Researcher: The target is an RloB domain-containing protein from Paenibacillus, possibly a single domain of it: MTNTEGKQIKYHLGYSNLTFELWMVLHKEDCNAHVEHRSLYLRNINSAFDEDFTELKTYKQEGNFKRILRKLTLNDVKEAIRRANRIMQRHEENGVRPHEYRGFKYIRENPSLTVHESVAMILQDCGLL

The starting design is a 72-residue minibinder: MEEELEELLALLPNASPEVKQKIKKRIFQFFKMAEEFEKYIKDDDDDDDDDDGKQFIRFVIQLLKLIAAKNR

Predicted complex (target, then binder):
Amino acid sequence: MTNTEGKQIKYHLGYSNLTFELWMVLHKEDCNAHVEHRSLYLRNINSAFDEDFTELKTYKQEGNFKRILRKLTLNDVKEAIRRANRIMQRHEENGVRPHEYRGFKYIRENPSLTVHESVAMILQDCGLL
Amino acid sequence: MEEELEELLALLPNASPEVKQKIKKRIFQFFKMAEEFEKYIKDDDDDDDDDDGKQFIRFVIQLLKLIAAKNR
């Protein structure tokens, strides 16, 4: 598929803004990938966590997902927040404006996320950030 | 889910009852927001037995375990 800049490109509204796959990848590596569907993050998950899932559904099964979660350290979580903040800062620097739905503000441009803000607040509440 | 969260919050001995309540509130607010936003952004592919809200809860449970282990 070619990215035809300046033409109407279908972006899946909100997939990357709340896609948990991007958040998980950020625990181990930077991810600036522009993806059209969340299933395309599977390569990044396999690389980041040294796994060989062939389908996103398999990765998302509770036992497999919990195994991935056990590979995380608190430092990994702090680095994920930093990487996520950098992604969102780039949008701001590029003049990207958020959209709004029922009071929830989001950025349509991929990659983007907001989950890291909630995680950061939990760490702050515990005195770890 | 609520019972498991309470058990894990009890494992944070350095967190005051006020801090534990704040954490619980943040988790439920995120879950509510994720549920509403997923309905808004749902596309043609609707195989969503495990949604982002469930993944977030599982992540927070692991995060609390990491925090509790650090304080022991």
């Amino acid at each position: 598929m070619t990215n035809t800049e300046g033409k109407q490109i279908k972006y899946h509204l909100g997939y990357s803004n709340l896609t948990f796959e991007l958040w998980m990848v950020l625990h181990k590596e930077d991810c600036n990938a522009h993806v059209e569907h969340r299933s395309l993050y599977l390569r990044n998950i396999n690389s980041a966590f040294d796994e060989d899932f062939t389908e996103l559904k398999t990765y998302k099964q509770e036992g497999n997902f919990k195994r991935i979660l056990r590979k995380l350290t608190l430092n990994d979580v702090k680095e994920a927040i930093r990487r996520a903040n950098r992604i969102m800062q780039r949008h701001e620097e590029n003049g990207v404006r958020p959209h709004e739905y029922r009071g929830f503000k989001y950025i349509r441009e991929n990659p983007s996320l907001t989950v890291h803000e909630s995680v950061a607040m939990i760490l702050q509440d515990c005195g770890l950030l | 889910m609520e019972e498991e969260l309470e058990e894990l919050l009890a494992l944070l001995p350095n967190a005051s009852p006020e801090v534990k309540q704040k954490i619980k509130k943040r988790i439920f607010q995120f879950f509510k927001m994720a549920e509403e936003f997923e309905k808004y952004i749902k596309d043609d592919d609707d195989d969503d037995d495990d949604d982002d809200g469930k993944q977030f809860i599982r992540f927070v449970i692991q995060l609390l375990k990491l925090i509790a282990a650090k304080n022991r």

What does the site look like?

Modeller: It is largely helical. Binder helix 2 runs from target D125 and I122, past V115, to the strand residues F104 and Y106. Binder helix 3 covers a mostly hydrophobic surface that includes target F20, W23, F65, L69 and V77. Each trial alters the best design so far, called the template. All structures, and every gain, loss or tie, are computational estimates, not measurements.

Researcher: How does the F30M+Q62R variant bind compared with the starting template?

Modeller: It is predicted to bind about as well. Binder position 30 trades contact with target V115 for S118. Binder R62 still touches target L69 and adds hydrogen bonds to the backbone of L69 and L72, but some packing is lost elsewhere. Neither change is kept.

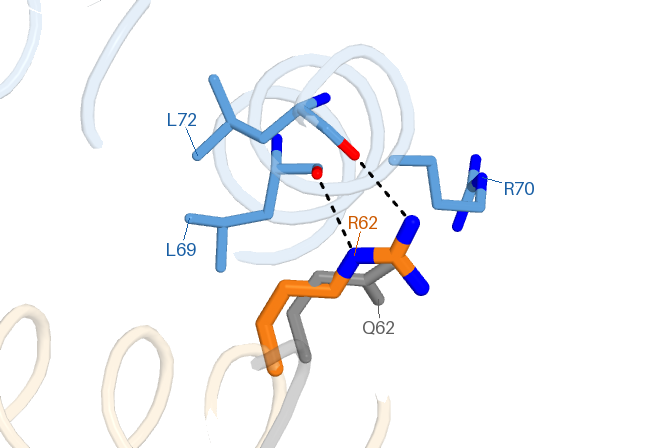
Q62R beside target L69, R70 and L72, with the old side chain gray, the new one orange and target residues blue. These views use one predicted model apiece and draw its polar contacts as dashes; the text counts only contacts that most of the models share.

Researcher: Will the target be bound less tightly after D50P+L63V?

Modeller: No, about equally tightly in the prediction. Binder P50 rests against target K60, which the aspartate only grazes, while the shorter V63 draws back from target V77. The effects may cancel, or both may be small. The template stays.

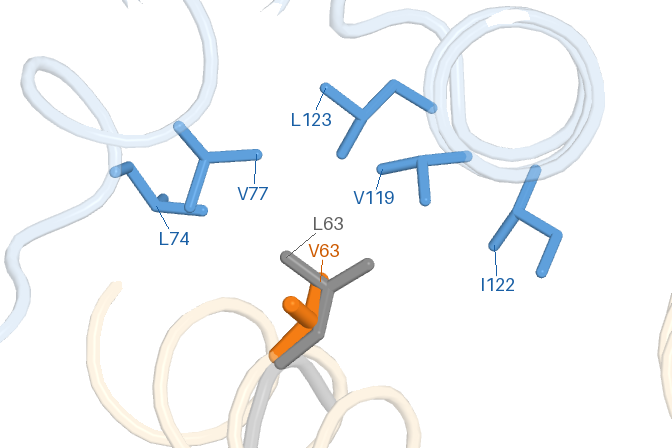
L63V among target L74, V77, V119, I122 and L123.

Researcher: Is D52S better, worse or the same for binding?

Modeller: The same, as computed, so it is not adopted. Binder D52 forms a salt bridge with target R38 and a hydrogen bond to the F20 backbone, but lies near the like-charged E21. Serine bonds to the backbone of target L18 instead. Giving up an attraction and a repulsion together may even out.

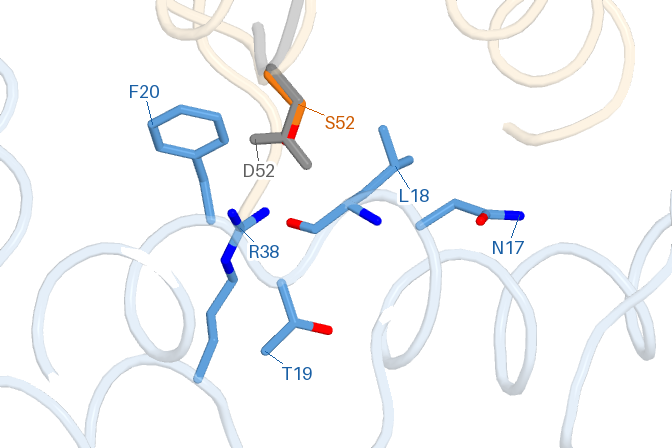
D52S with target N17, L18, T19, F20 and R38.

Researcher: Does F30Q make the binder stick better?

Modeller: Yes, it improves predicted binding. The phenylalanine, in binder helix 2, lies against target V115. Glutamine preserves that contact, reaches target S118 and hydrogen-bonds to it. An amide probably suits this spot because it offers the serine a polar partner, which a phenyl ring cannot. F30Q enters the template.

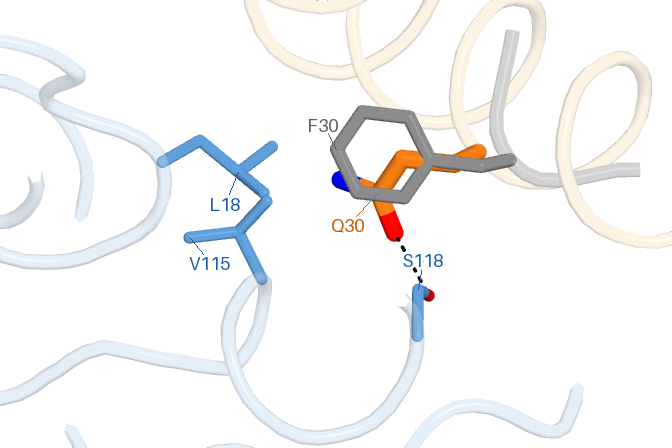
F30Q near target L18, V115 and S118.

Researcher: How does K22L+D48E fare against this template?

Modeller: It is predicted to fare about equally. Leucine at binder position 22 largely gives up the lysine's contact with target D125, and E48 loses the aspartate's salt bridge to target K60. Neither contact seems essential in this template, which stays as it is.

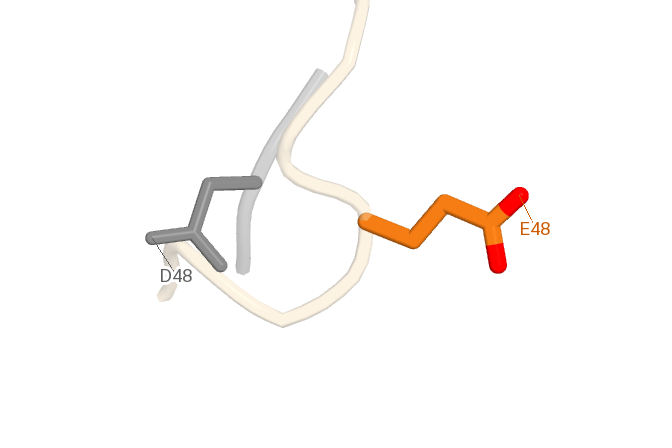
D48E, with the old binder laid onto the new pose and no target residue near enough to draw.

Researcher: How does D48E alone bind compared with the template?

Modeller: Much as the template does, by prediction. The bridge to target K60 goes again, and the glutamate only brushes target K57. Exposed salt bridges often contribute little because water competes for the charges, which may apply here. The change is not kept.

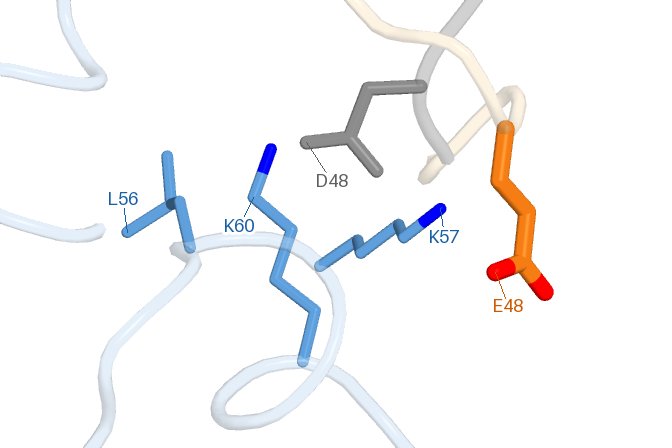
D48E near target L56, K57 and K60.

Researcher: Will the target be held less tightly after L11V?

Modeller: No, the modelled binding is about equal, and the template stands. Position 11 is in binder helix 1, where neither side chain makes lasting contact with the target. Elsewhere, binder K22 gains a salt bridge to target D125, while binder E36 loses its bridge to target R102 and binder Q30 leaves target V115.

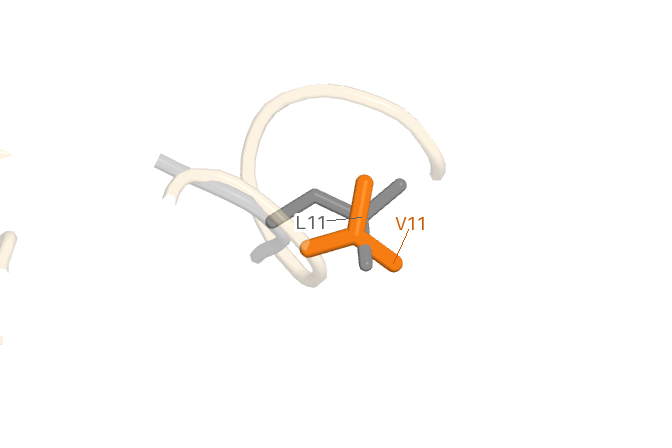
L11V, with no target residue close enough to draw.

Researcher: Is R26D+Q55N better, worse or the same?

Modeller: Worse for predicted binding, so it is set aside. Binder R26 lies across target M121 and I122 and pairs with D125. Aspartate loses nearly all of that and reverses the charge. Binder N55 retains the glutamine's contacts with target F20 and F65, so R26D is the likelier cause, although no trial separates them.

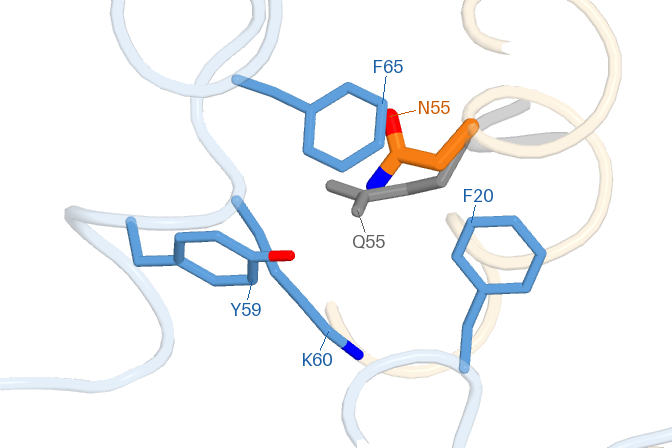
Q55N with target F20, Y59, K60 and F65.

Researcher: Does K22R+L63W help the binder stick?

Modeller: No, it makes predicted binding worse. Binder R22 adds a salt bridge to target D125, and W63 reaches target L74 and L123 as well as V77. But the binder shifts, and its I23, Q30 and F37 lose contact with target I122, V115 and L18, respectively. Tryptophan may be too bulky here, though it is not tested alone. Both changes are dropped.

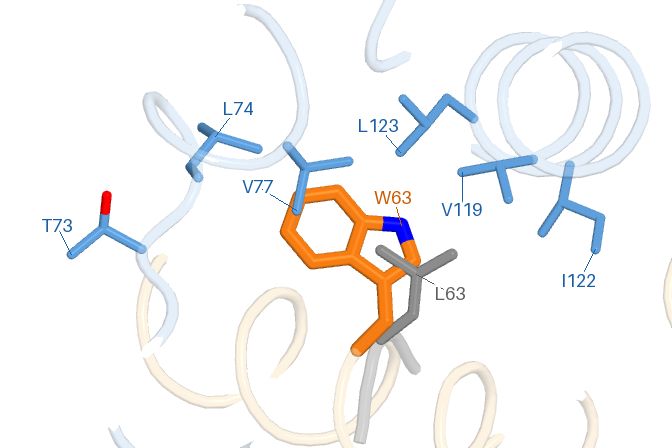
L63W among target T73, L74, V77, V119, I122 and L123.

Researcher: How does Q30L fare?

Modeller: It fares worse in the prediction. Leucine still touches target S118 but cannot hydrogen-bond through its side chain, and it loses target V115. Binder D52 also parts from target F20. Alongside the phenylalanine and methionine results, this suggests that the hydrogen bond matters more than simply touching the serine. Q30 stays.

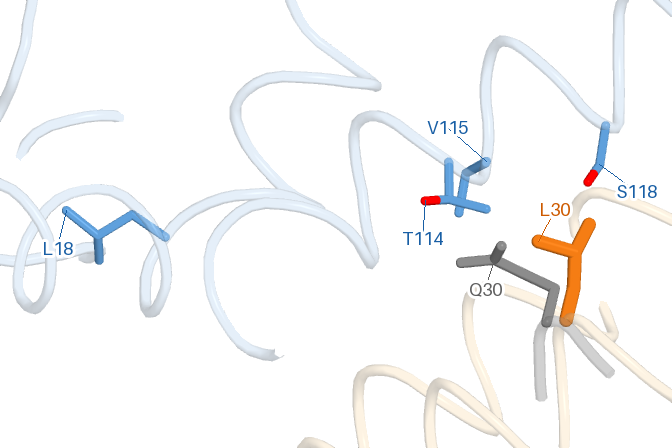
Q30L near target L18, T114, V115 and S118.

Researcher: How does E3K+A10E bind compared with the template?

Modeller: It is predicted to bind more tightly, and both changes are carried forward. They sit in binder helix 1, without stable target contact before or after. Binder K22 gains a salt bridge to target D125, but that also appears with the neutral L11V, so the contacts do not explain the gain.

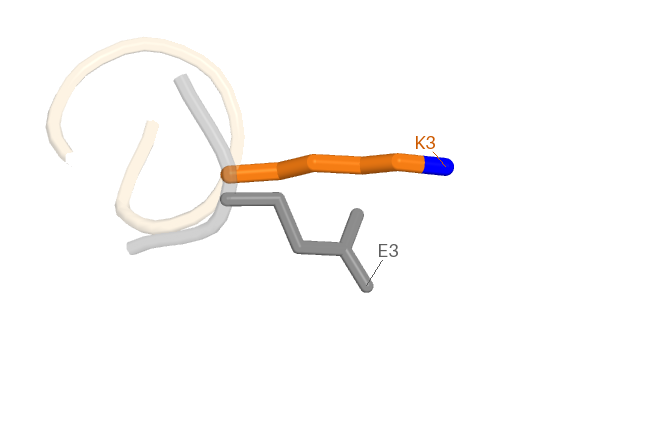
E3K, with no target residue within drawing range.

Researcher: Will the target be bound less tightly after A34M+R58W+F59H?

Modeller: No, more tightly, as modelled. Binder M34 reaches target F20, which alanine does not. Binder W58 gives up the arginine's salt bridge to target E62 but lies against E62, F65 and now K66. Binder H59 loses the phenylalanine's contacts with target L72, V77 and V119, keeps F20, W23, H27 and L69, and adds hydrogen bonds to W23 and H27.

Histidine plausibly fits because it remains a flat ring while partnering the ring nitrogens of those two target residues. The added packing could matter as much, so no single change gets the credit. All three join the template.

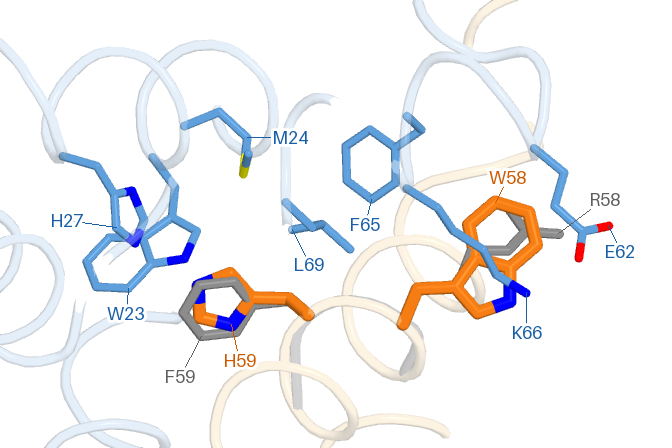
F59H and R58W with target W23, M24, H27, E62, F65, K66 and L69.

Researcher: Is I23V better, worse or the same?

Modeller: Worse, by prediction, so isoleucine stays. Both side chains, in binder helix 2, touch target I122 and D125, but valine is one carbon smaller and may fill the space less well. Binder K42 also comes near the like-charged target R38, and binder F37 loses target N17.

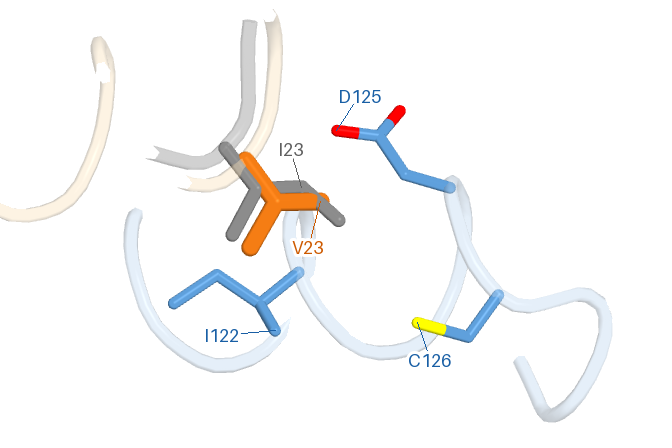
I23V beside target I122, D125 and C126.

Researcher: Does K54T make the binder stick better?

Modeller: No, predicted binding stays roughly where it is, as does the template. Neither residue at this helix 3 position engages the target. The same shifts at binder K42 and F37 appear here, so they are unlikely to explain the I23V result.

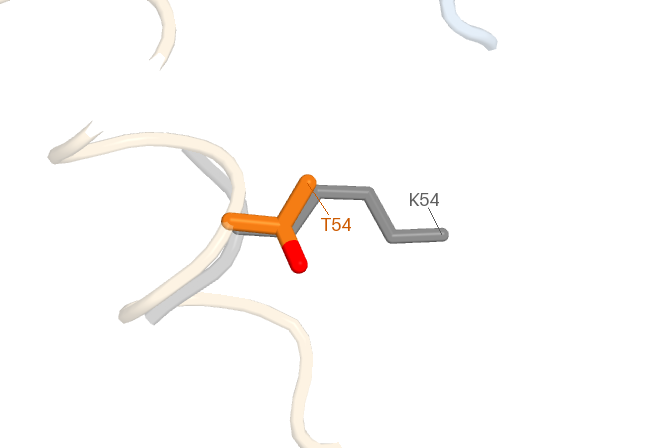
K54T, with no target residue near enough to show.

Researcher: How does D48E+G53M+Q62R fare?

Modeller: It is predicted to fare worse and is not kept. Binder E48 only skims target R38 and K60, and position 53 stays out of contact. Binder R62 adds hydrogen bonds to the backbone of target L69, R70 and L72, yet binder I23 loses target D125, and binder F37 loses target N17 and Y106. Those helix 2 losses may outweigh the new bonds, but the change responsible is unclear.

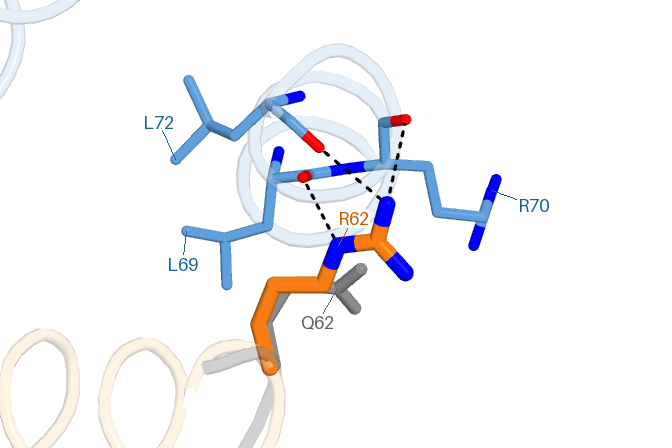
Q62R alongside target L69, R70 and L72.

Researcher: How does K22L+D45E bind compared with the template?

Modeller: More weakly, according to the prediction. E45, in a binder loop, gains a hydrogen bond to target H37, while L22 loses both packing and a salt bridge with target D125. The earlier template that tolerates K22L lacks that bridge, so the lysine may matter more now, though D45E could also be responsible. Neither is adopted.

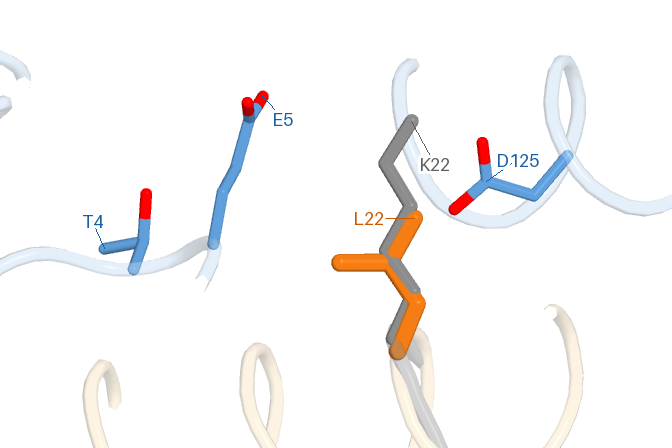
K22L with target T4, E5 and D125.

Researcher: Will the target be bound less tightly after I23V+K25F+D50Q?

Modeller: Yes, less tightly, as computed, and the template is unchanged. Binder V23 again touches target I122 and D125, while binder positions 25 and 50 have no persistent contact either way. I23V is unfavorable alone, so it may be enough to account for this.

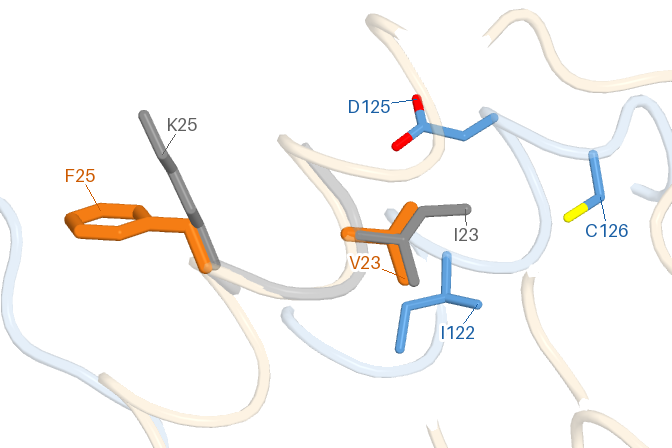
I23V and K25F with target I122, D125 and C126.

Researcher: Is V19D+Q62R better, worse or the same?

Modeller: Worse in modelled binding, so both are dropped. Binder V19 rests on target D125, and aspartate there puts two negative charges together. Binder R62 again bonds to the target backbone, at L69 and R70. Repulsion is a plausible cause, but this pair does not isolate it.

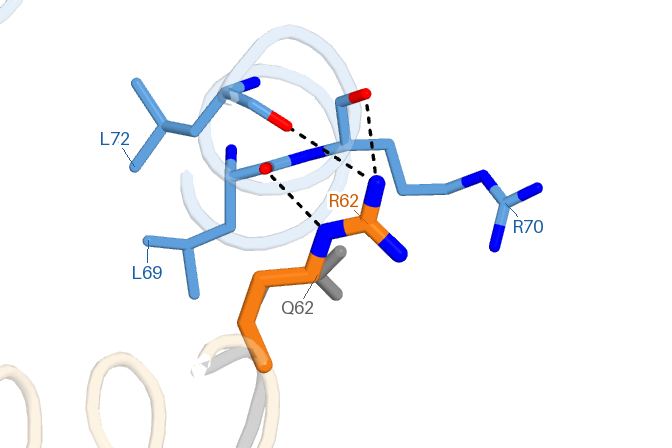
Q62R next to target L69, R70 and L72.

Researcher: Which design is best overall?

Modeller: The one carrying E3K+A10E+F30Q+A34M+R58W+F59H: MEKELEELLELLPNASPEVKQKIKKRIFQQFKMMEEFEKYIKDDDDDDDDDDGKQFIWHVIQLLKLIAAKNR

It is predicted to bind far better than the start, with a confidently modelled interface.

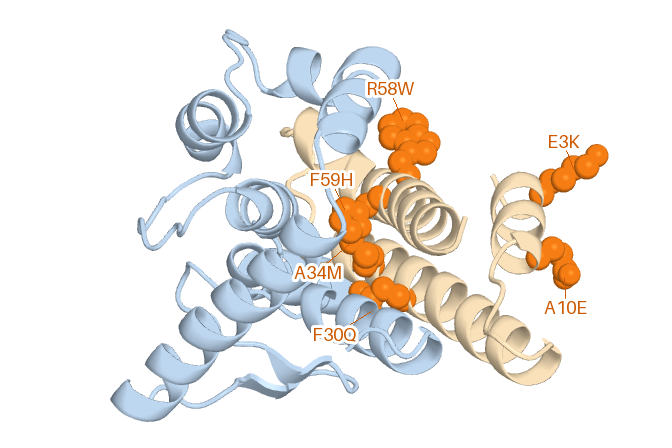
The whole final complex, with the target pale blue, the binder pale orange and side chains that differ from the start as orange spheres.

Researcher: What does this target want from a binder?

Modeller: The predictions favor broad hydrophobic packing with a few well-placed hydrogen bonds. On binder helix 2, the clearest preferences are glutamine at 30, bonding to target S118, and isoleucine over valine at 23, against target I122. Binder M33 and F37 cover target F104. Near target D125, the favored design has valine at 19 and positive side chains at 22 and 26.

On binder helix 3, tryptophan at 58 over target F65 and histidine at 59 against target W23 and H27 are favored as a group with helix 2's methionine at 34. Binder F56, L63 and I67 supply further hydrophobic packing. The helix 1 pair, K3 and E10, is favored without a clear structural reason.

The predictions argue against leucine at binder position 30 and, from combined changes only, against acidic residues at 19 or 26 and tryptophan at 63. Extra contacts are not enough in themselves: arginine at 62 repeatedly adds hydrogen bonds to the target backbone, yet no variant carrying it improves predicted binding.